# Designing a nanobody against the nucleoid-associated protein CMJ51_06285

How does a binder grip a surface where oily side chains sit among charged ones? This site on CMJ51_06285, a nucleoid-associated protein from Planctomycetota, mixes methionines with glutamates and arginines, across helices and an exposed strand edge. A partner has to cover the oily parts without leaving polar groups buried and unpaired.

The target sequence is: MFDALKGMAGLGGLMKDLPKIKERLERAKAELAEMTVEAEVGGGAVKAIADGTMRIRAVHIDPAMMSVLVADGEGQDRAMAEDLVASAVNAALTRAQDMIGAHLQEAAGELGIPLPPGGLPGLI

The starting nanobody is: DVQLVESGGGLVHPGGSLRLSCAASGRTSSINTMGWFRQAPGKDREFVAAITLSDGTKYYADSVQGRFTISRDNDKNSVYLQMNSLKPEDTAVYYCAANVSRKFSIGASSYDYWGRGTQVTVSS

Predicted starting complex, target first:
Amino acid sequence: MFDALKGMAGLGGLMKDLPKIKERLERAKAELAEMTVEAEVGGGAVKAIADGTMRIRAVHIDPAMMSVLVADGEGQDRAMAEDLVASAVNAALTRAQDMIGAHLQEAAGELGIPLPPGGLPGLI
Amino acid sequence: DVQLVESGGGLVHPGGSLRLSCAASGRTSSINTMGWFRQAPGKDREFVAAITLSDGTKYYADSVQGRFTISRDNDKNSVYLQMNSLKPEDTAVYYCAANVSRKFSIGASSYDYWGRGTQVTVSS
């Protein structure tokens, strides 16, 4: 009986803080929605911009690369240009994931709670 | 053991441009990220932009994305903030900041070193 009461007190402490934890993490997610990150590939030929909600805001393609993409010719040059576009998008999304994770861990650290690397399922 | 000195602030009309500079000195080899924060009168200090020095990843607050560009000059241990299409709401003291422990953070508390700030005023 005493051991069960001690266990409940420990769980009760965590559960009592859960609304504060949820609120701070929701604010952290809202803060991230106002952030962007960029990635460039091909020496700047393609740049992608992602935000903290994991959406792509823009893709910028330099004029030389755009000429390859719109050319009637097919071949390896066009396919390589398309691969660079995909690479920029994927790189920007990876950097957005890193940004999100770092910010959520910082927010959890402010509360004195260690987050697992993947965050808390259902709360994030 | 790291010192940051900002320059380039001033008065400009709406729609104008300014370029801020931040020179780092001291034990600069330990810096992972350099960035800019700003503080308008009566408001909290807010994140503006950052660059990770190892891979050149650039981060922006949504409010400045597309108008401001952060860049670096490795030869001089300097970062720059090119501010275009300036608006009255961009009026603030701009602070250079650096951290040694992580690639990126939007939280001011995660930055280890700070400059004294430079005033930017956008007014008719």

Residues are numbered sequentially along each chain, not by an antibody scheme. All structures and changes in binding here come from computation, and none has been checked by measurement.

At the start, the binder's K58 and Y60 pair backbone to backbone with the target's E38 and T36, while its CDR3 loop lies against the target's M35, M99, H103 and E106. Each design mutates the running best and is compared with it.

1. What does I to F at position 106 do to the binder's CDR3? The predicted effect is positive. The isoleucine packs against the target's M35 and H103, and the phenylalanine keeps both while adding L32 and M99. The binder's F104 loses its contact with M35, but the broader ring probably covers enough nonpolar surface to compensate. This design becomes the running best.

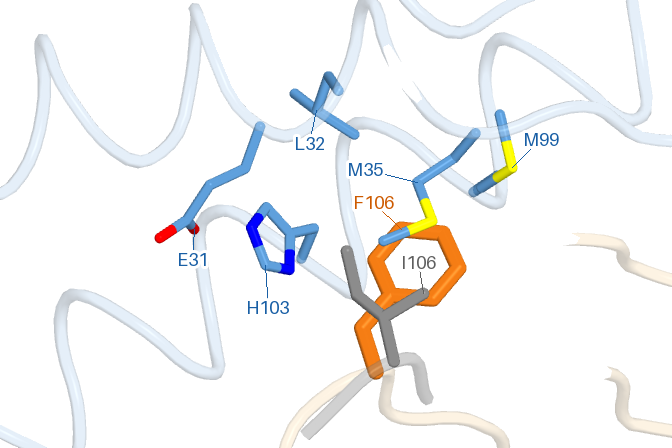
I to F at binder position 106, with the old side chain gray, the new one orange, and the target's E31, L32, M35, M99 and H103 blue. Only one of the repeated predictions is pictured each time, with dashes for its possible hydrogen bonds; some don't hold up in repeat predictions, and the text doesn't count them.

2. How does CDR2 respond to Y to P at position 59? The modelled interaction gets much weaker. The tyrosine rests on the target's V37 and M99, whereas the proline variant has no reliable docked structure. Proline removes the ring and constrains the backbone between two strand-pairing residues, and either could be costly.

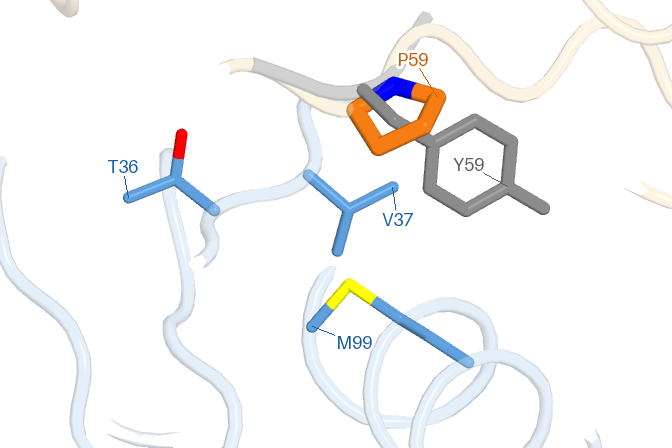
Y to P at position 59, laid onto the earlier pose, with the target's T36, V37 and M99.

3. What about Y to F at position 59, together with S to F at position 105? The predicted effect is strongly negative, and the binder's placement becomes uncertain. Phenylalanine keeps the ring that meets the target's V37 and M99 but drops its hydroxyl. In CDR3, a bulky oily group replaces a serine that now only grazes the target's E106. Either mutation could be responsible.

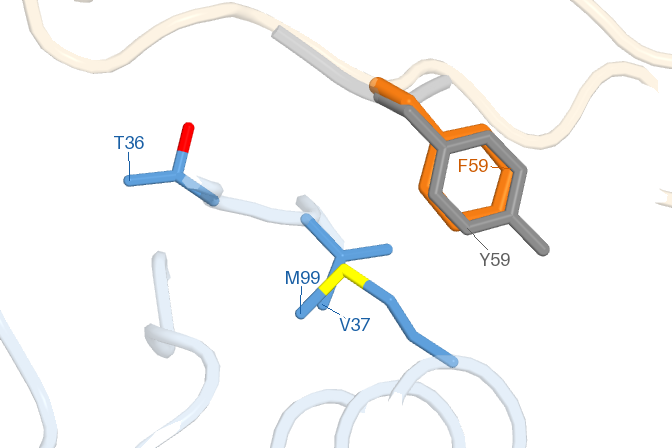
Y to F at position 59, with the target's T36, V37 and M99.

4. What follows from S to P at position 109 and S to T at position 110? The modelled interaction is far weaker, with no dependable pose. In the running best, S109 brushes the target's E106 and S110 hydrogen-bonds to it. Threonine keeps a hydroxyl, but its branching or the neighbouring proline may bend CDR3 out of reach.

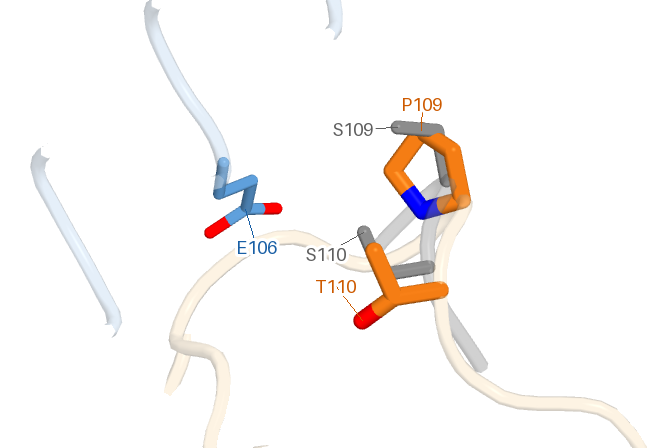
S to P at position 109 and S to T at position 110, with the target's E106.

5. And S to Q at position 105 with S to G at position 110? Here the predicted effect is sharply negative. Glutamine only skims the target's E106, as serine does, while glycine gives up the hydrogen bond to it. The binder's F104 regains the target's M35, but its framework F47 loses M35 and its F106 loses M99. The missing bond is a plausible cause, though neither mutation is tested alone.

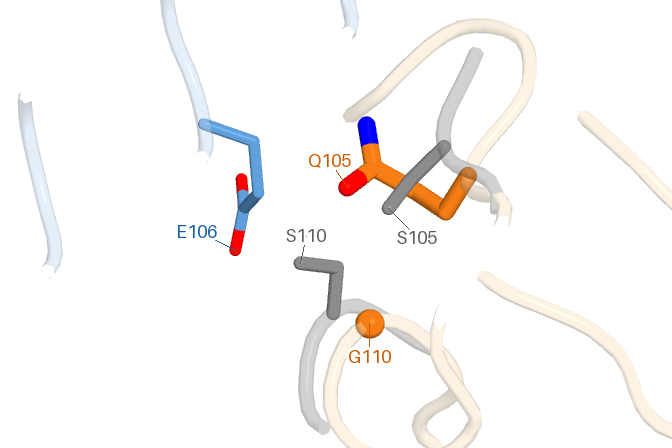
S to Q at position 105 and S to G at position 110, with the target's E106.

6. What happens in CDR2 with K to G at position 58? The modelled interaction weakens greatly, and no convincing complex emerges. The lysine bonds to the target's E38 through its backbone, which glycine could in principle do too. Glycine's flexibility may loosen the strand, or the positive charge may matter beside a glutamate.

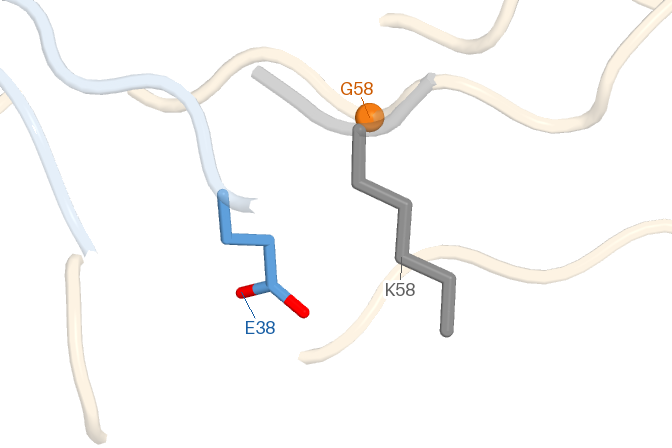
K to G at position 58, with the target's E38.

7. How do T to S at position 57 and S to G at position 105 play out? Their predicted effect is very negative, leaving the pose in doubt. The binder's T57 both hydrogen-bonds to and packs against the target's R95, and serine lacks its methyl group. Glycine removes a hydroxyl near the target's E106 and may slacken CDR3. The two costs cannot be separated.

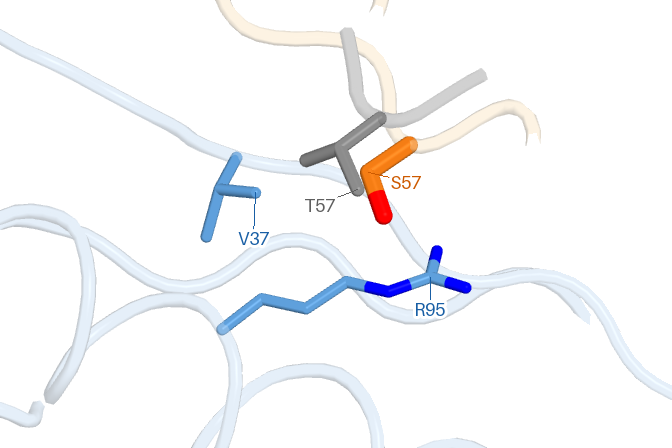
T to S at position 57, with the target's V37 and R95.

8. What comes of Y to W at position 59 alongside S to G at position 110? The modelled interaction again gets much weaker, without a trustworthy pose. Tryptophan may be too wide for the tyrosine's place on the target's V37 and M99. However, glycine also removes the hydroxyl that bonds to the target's E106, as in design 5, so the larger ring cannot be singled out.

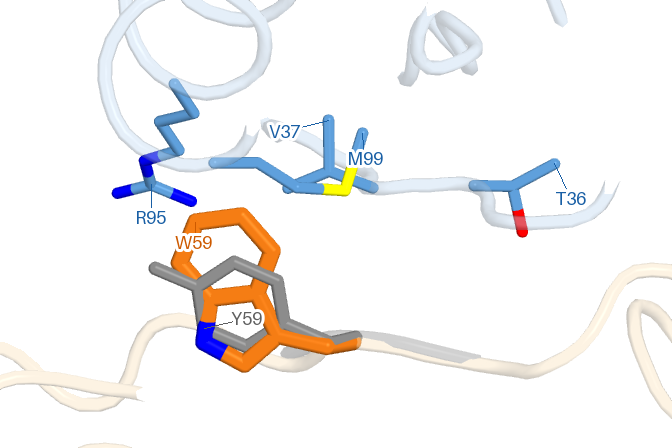
Y to W at position 59, with the target's T36, V37, R95 and M99.

9. How does K to W at position 58 compare with the running best? The predicted effect is heavily negative, and the binder finds no well-defined position. The backbone bond to the target's E38 does not explain this by itself. Since tiny glycine and bulky tryptophan both fare poorly, lysine's charge or its long, adaptable shape may be what counts.

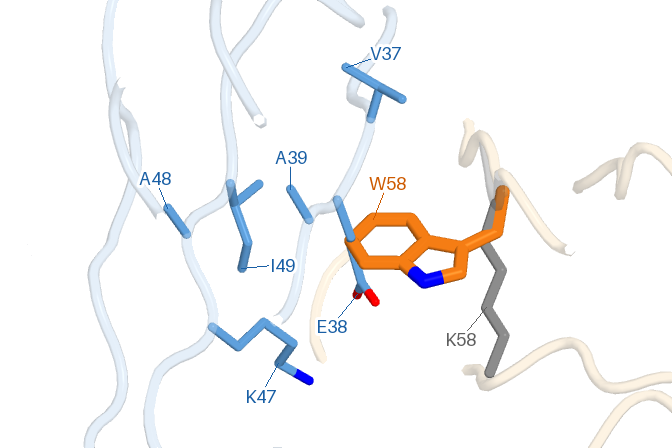
K to W at position 58, laid onto the earlier pose, with the target's V37, E38, A39, K47, A48 and I49.

10. What is the result of F to E at position 104? A far weaker modelled interaction follows, with no reliable arrangement of the two proteins. This CDR3 phenylalanine packs against the target's M99. Glutamate probably loses that nonpolar contact and brings a charge that is costly to strip of water.

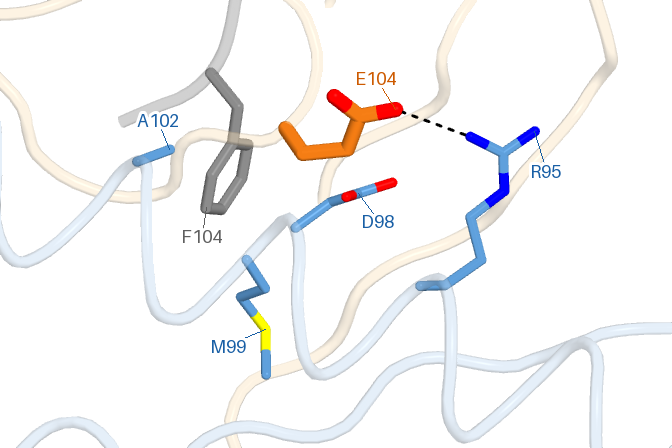
F to E at position 104, with the target's R95, D98, M99 and A102.

11. What about F to K at position 106 plus S to Y at position 110? The predicted effect is strongly negative, and the docking is unresolved. Lysine replaces the ring that covers the target's L32, M35, M99 and H103, while tyrosine puts a much longer side chain where serine bonds to the target's E106. Lost packing and crowding are both possible explanations.

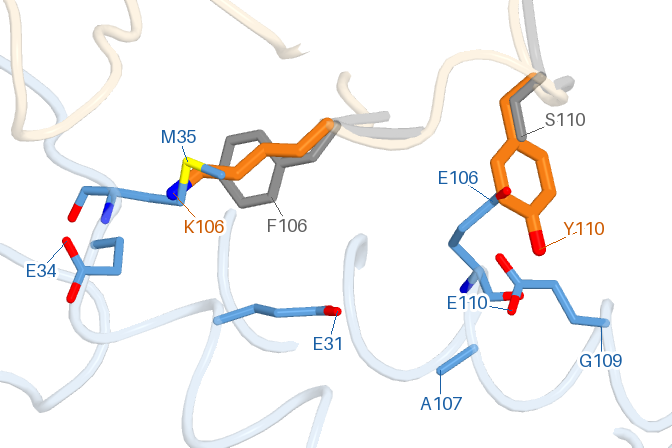
F to K at position 106 and S to Y at position 110, laid onto the earlier pose, with the target's E31, E34, M35, E106, A107, G109 and E110.

12. What does reversing a CDR3 charge, R to D at position 102, do? The modelled interaction gets stronger. The arginine has only a marginal contact with the target's E106, and the aspartate has no persistent target contact. Meanwhile the binder's F106 gains the target's E31 and loses M99. The loop may settle differently, but the contacts offer no clear reason for the gain. This design is the new running best.

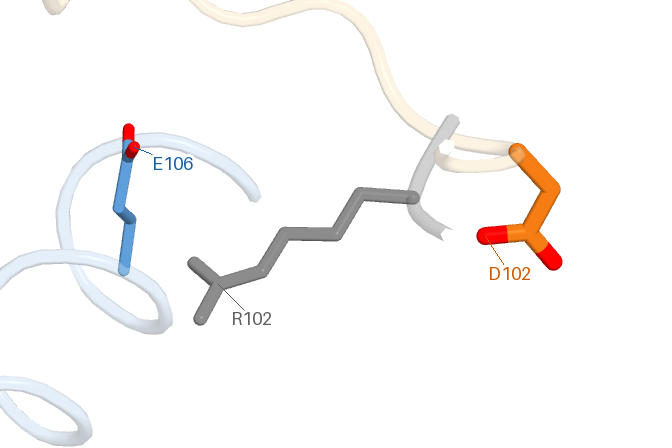
R to D at position 102, with the target's E106.

13. How do F to Q at position 106 and S to H at position 109 fare? The modelled interaction becomes much weaker, and the pose is no longer credible. The phenylalanine packs against the target's E31, L32, M35 and H103, while S109 now makes no lasting contact. Swapping the ring for a polar amide is the likelier cause, although the histidine could contribute.

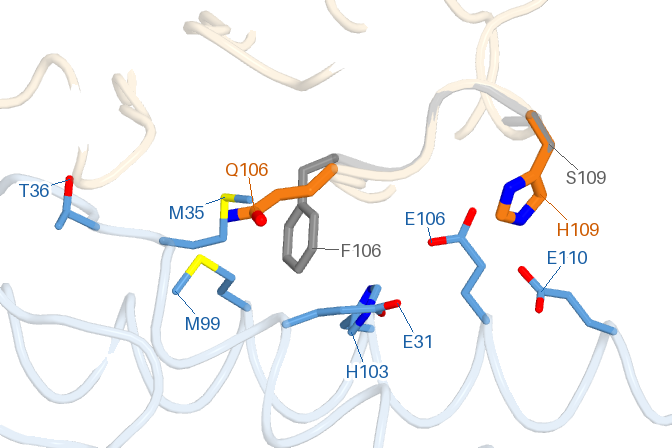
F to Q at position 106 and S to H at position 109, laid onto the earlier pose, with the target's E31, M35, T36, M99, H103, E106 and E110.

14. What happens with S to D at position 29 and F to W at position 106? The predicted effect is positive. Tryptophan keeps the target's E31, M35 and H103 and trades L32 for E34. The target's M35 also regains the binder's F104 and loses its F47. Position 29, in CDR1, makes no consistent contact before or after. The broad, partly polar indole may suit this border between methionine and glutamates, but its contribution is not isolated. Both mutations pass into the running best.

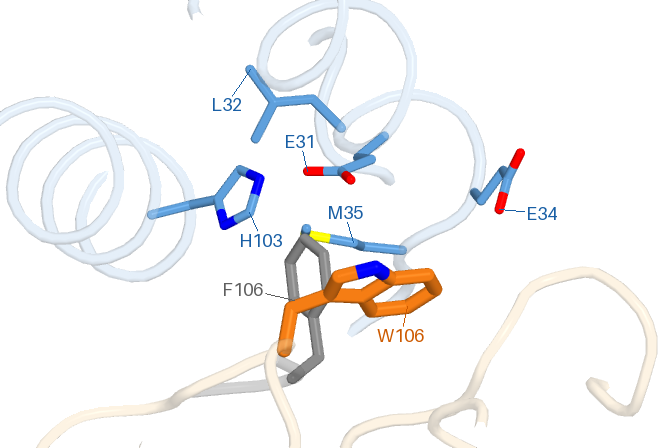
F to W at position 106, with the target's E31, L32, E34, M35 and H103.

15. How does CDR2 take D to S at position 55? The predicted effect is sharply negative, and the model cannot place the binder with confidence. The aspartate only just reaches the target's R95, too little contact to explain so large a change. Its charge may attract the arginine from a distance, or it may help shape the loop.

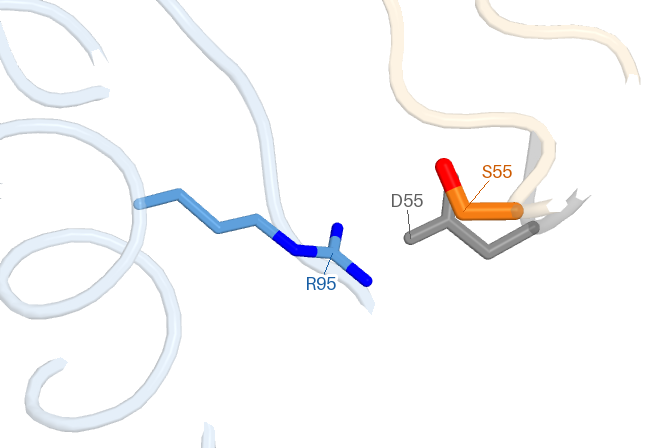
D to S at position 55, laid onto the earlier pose, with the target's R95.

16. And D to Y at position 55 with Y to D at position 59? The modelled interaction is far weaker, with no settled pose. The pair removes the negative charge near the target's R95 and puts one where a ring lies on its V37 and M99. Both changes look chemically unfavorable, but their shares are unknown.

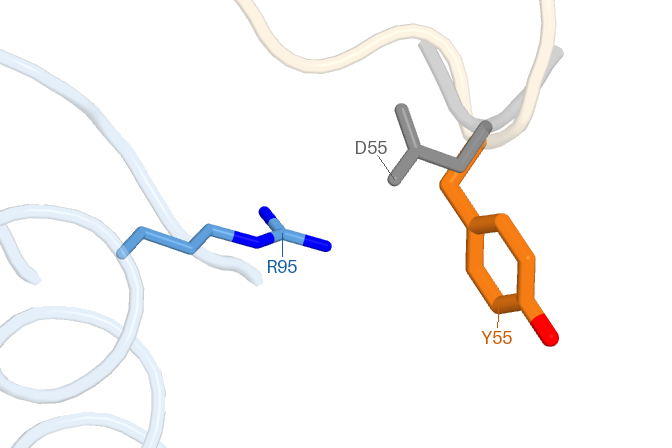
D to Y at position 55, laid onto the earlier pose, with the target's R95.

The best design overall is design 14, with a confidently modelled interface and much stronger predicted binding than the start. It carries S to D at position 29, R to D at position 102, and I to W at position 106 by way of F.

Its sequence is: DVQLVESGGGLVHPGGSLRLSCAASGRTDSINTMGWFRQAPGKDREFVAAITLSDGTKYYADSVQGRFTISRDNDKNSVYLQMNSLKPEDTAVYYCAANVSDKFSWGASSYDYWGRGTQVTVSS

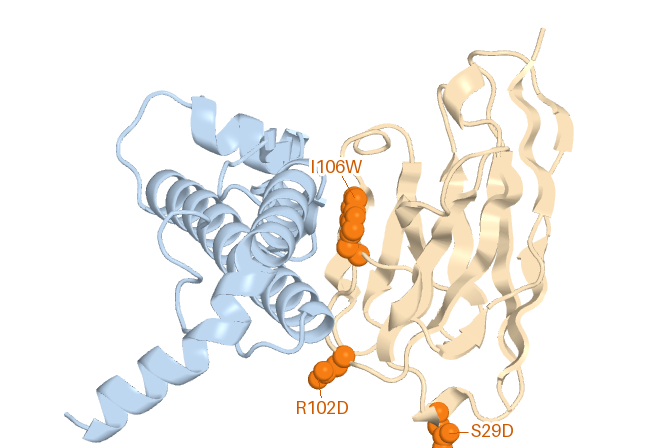
The final complex, with the target pale blue, the binder pale orange, and side chains that differ from the start as orange spheres.

For this target, the predictions favor aromatic cover over the methionines. The binder does best with a large ring at position 106 against the target's M35 and H103, F104 on M35 and M99, and Y59 on V37 and M99. Every design that puts a charged or small polar residue at these positions scores far worse in prediction, and even F or W at position 59 appears only in unfavorable pairs.

Around that core, the predictions favor keeping the polar contacts. The binder's K58 and Y60 pair with the target's strand, and its T57 and D55 sit by R95. Its S105 and S110 both hydrogen-bond to the target's E106 in the final model. In the framework, which no mutation tests, D62 meets the target's E34 and R57, and Q65 meets T36, E38 and I49. Aspartate is preferred over arginine at binder position 102, for unclear reasons. Avoid glycine or proline in the pairing strand, and be wary of replacing K58, D55 or S110, however modest their side-chain contacts look.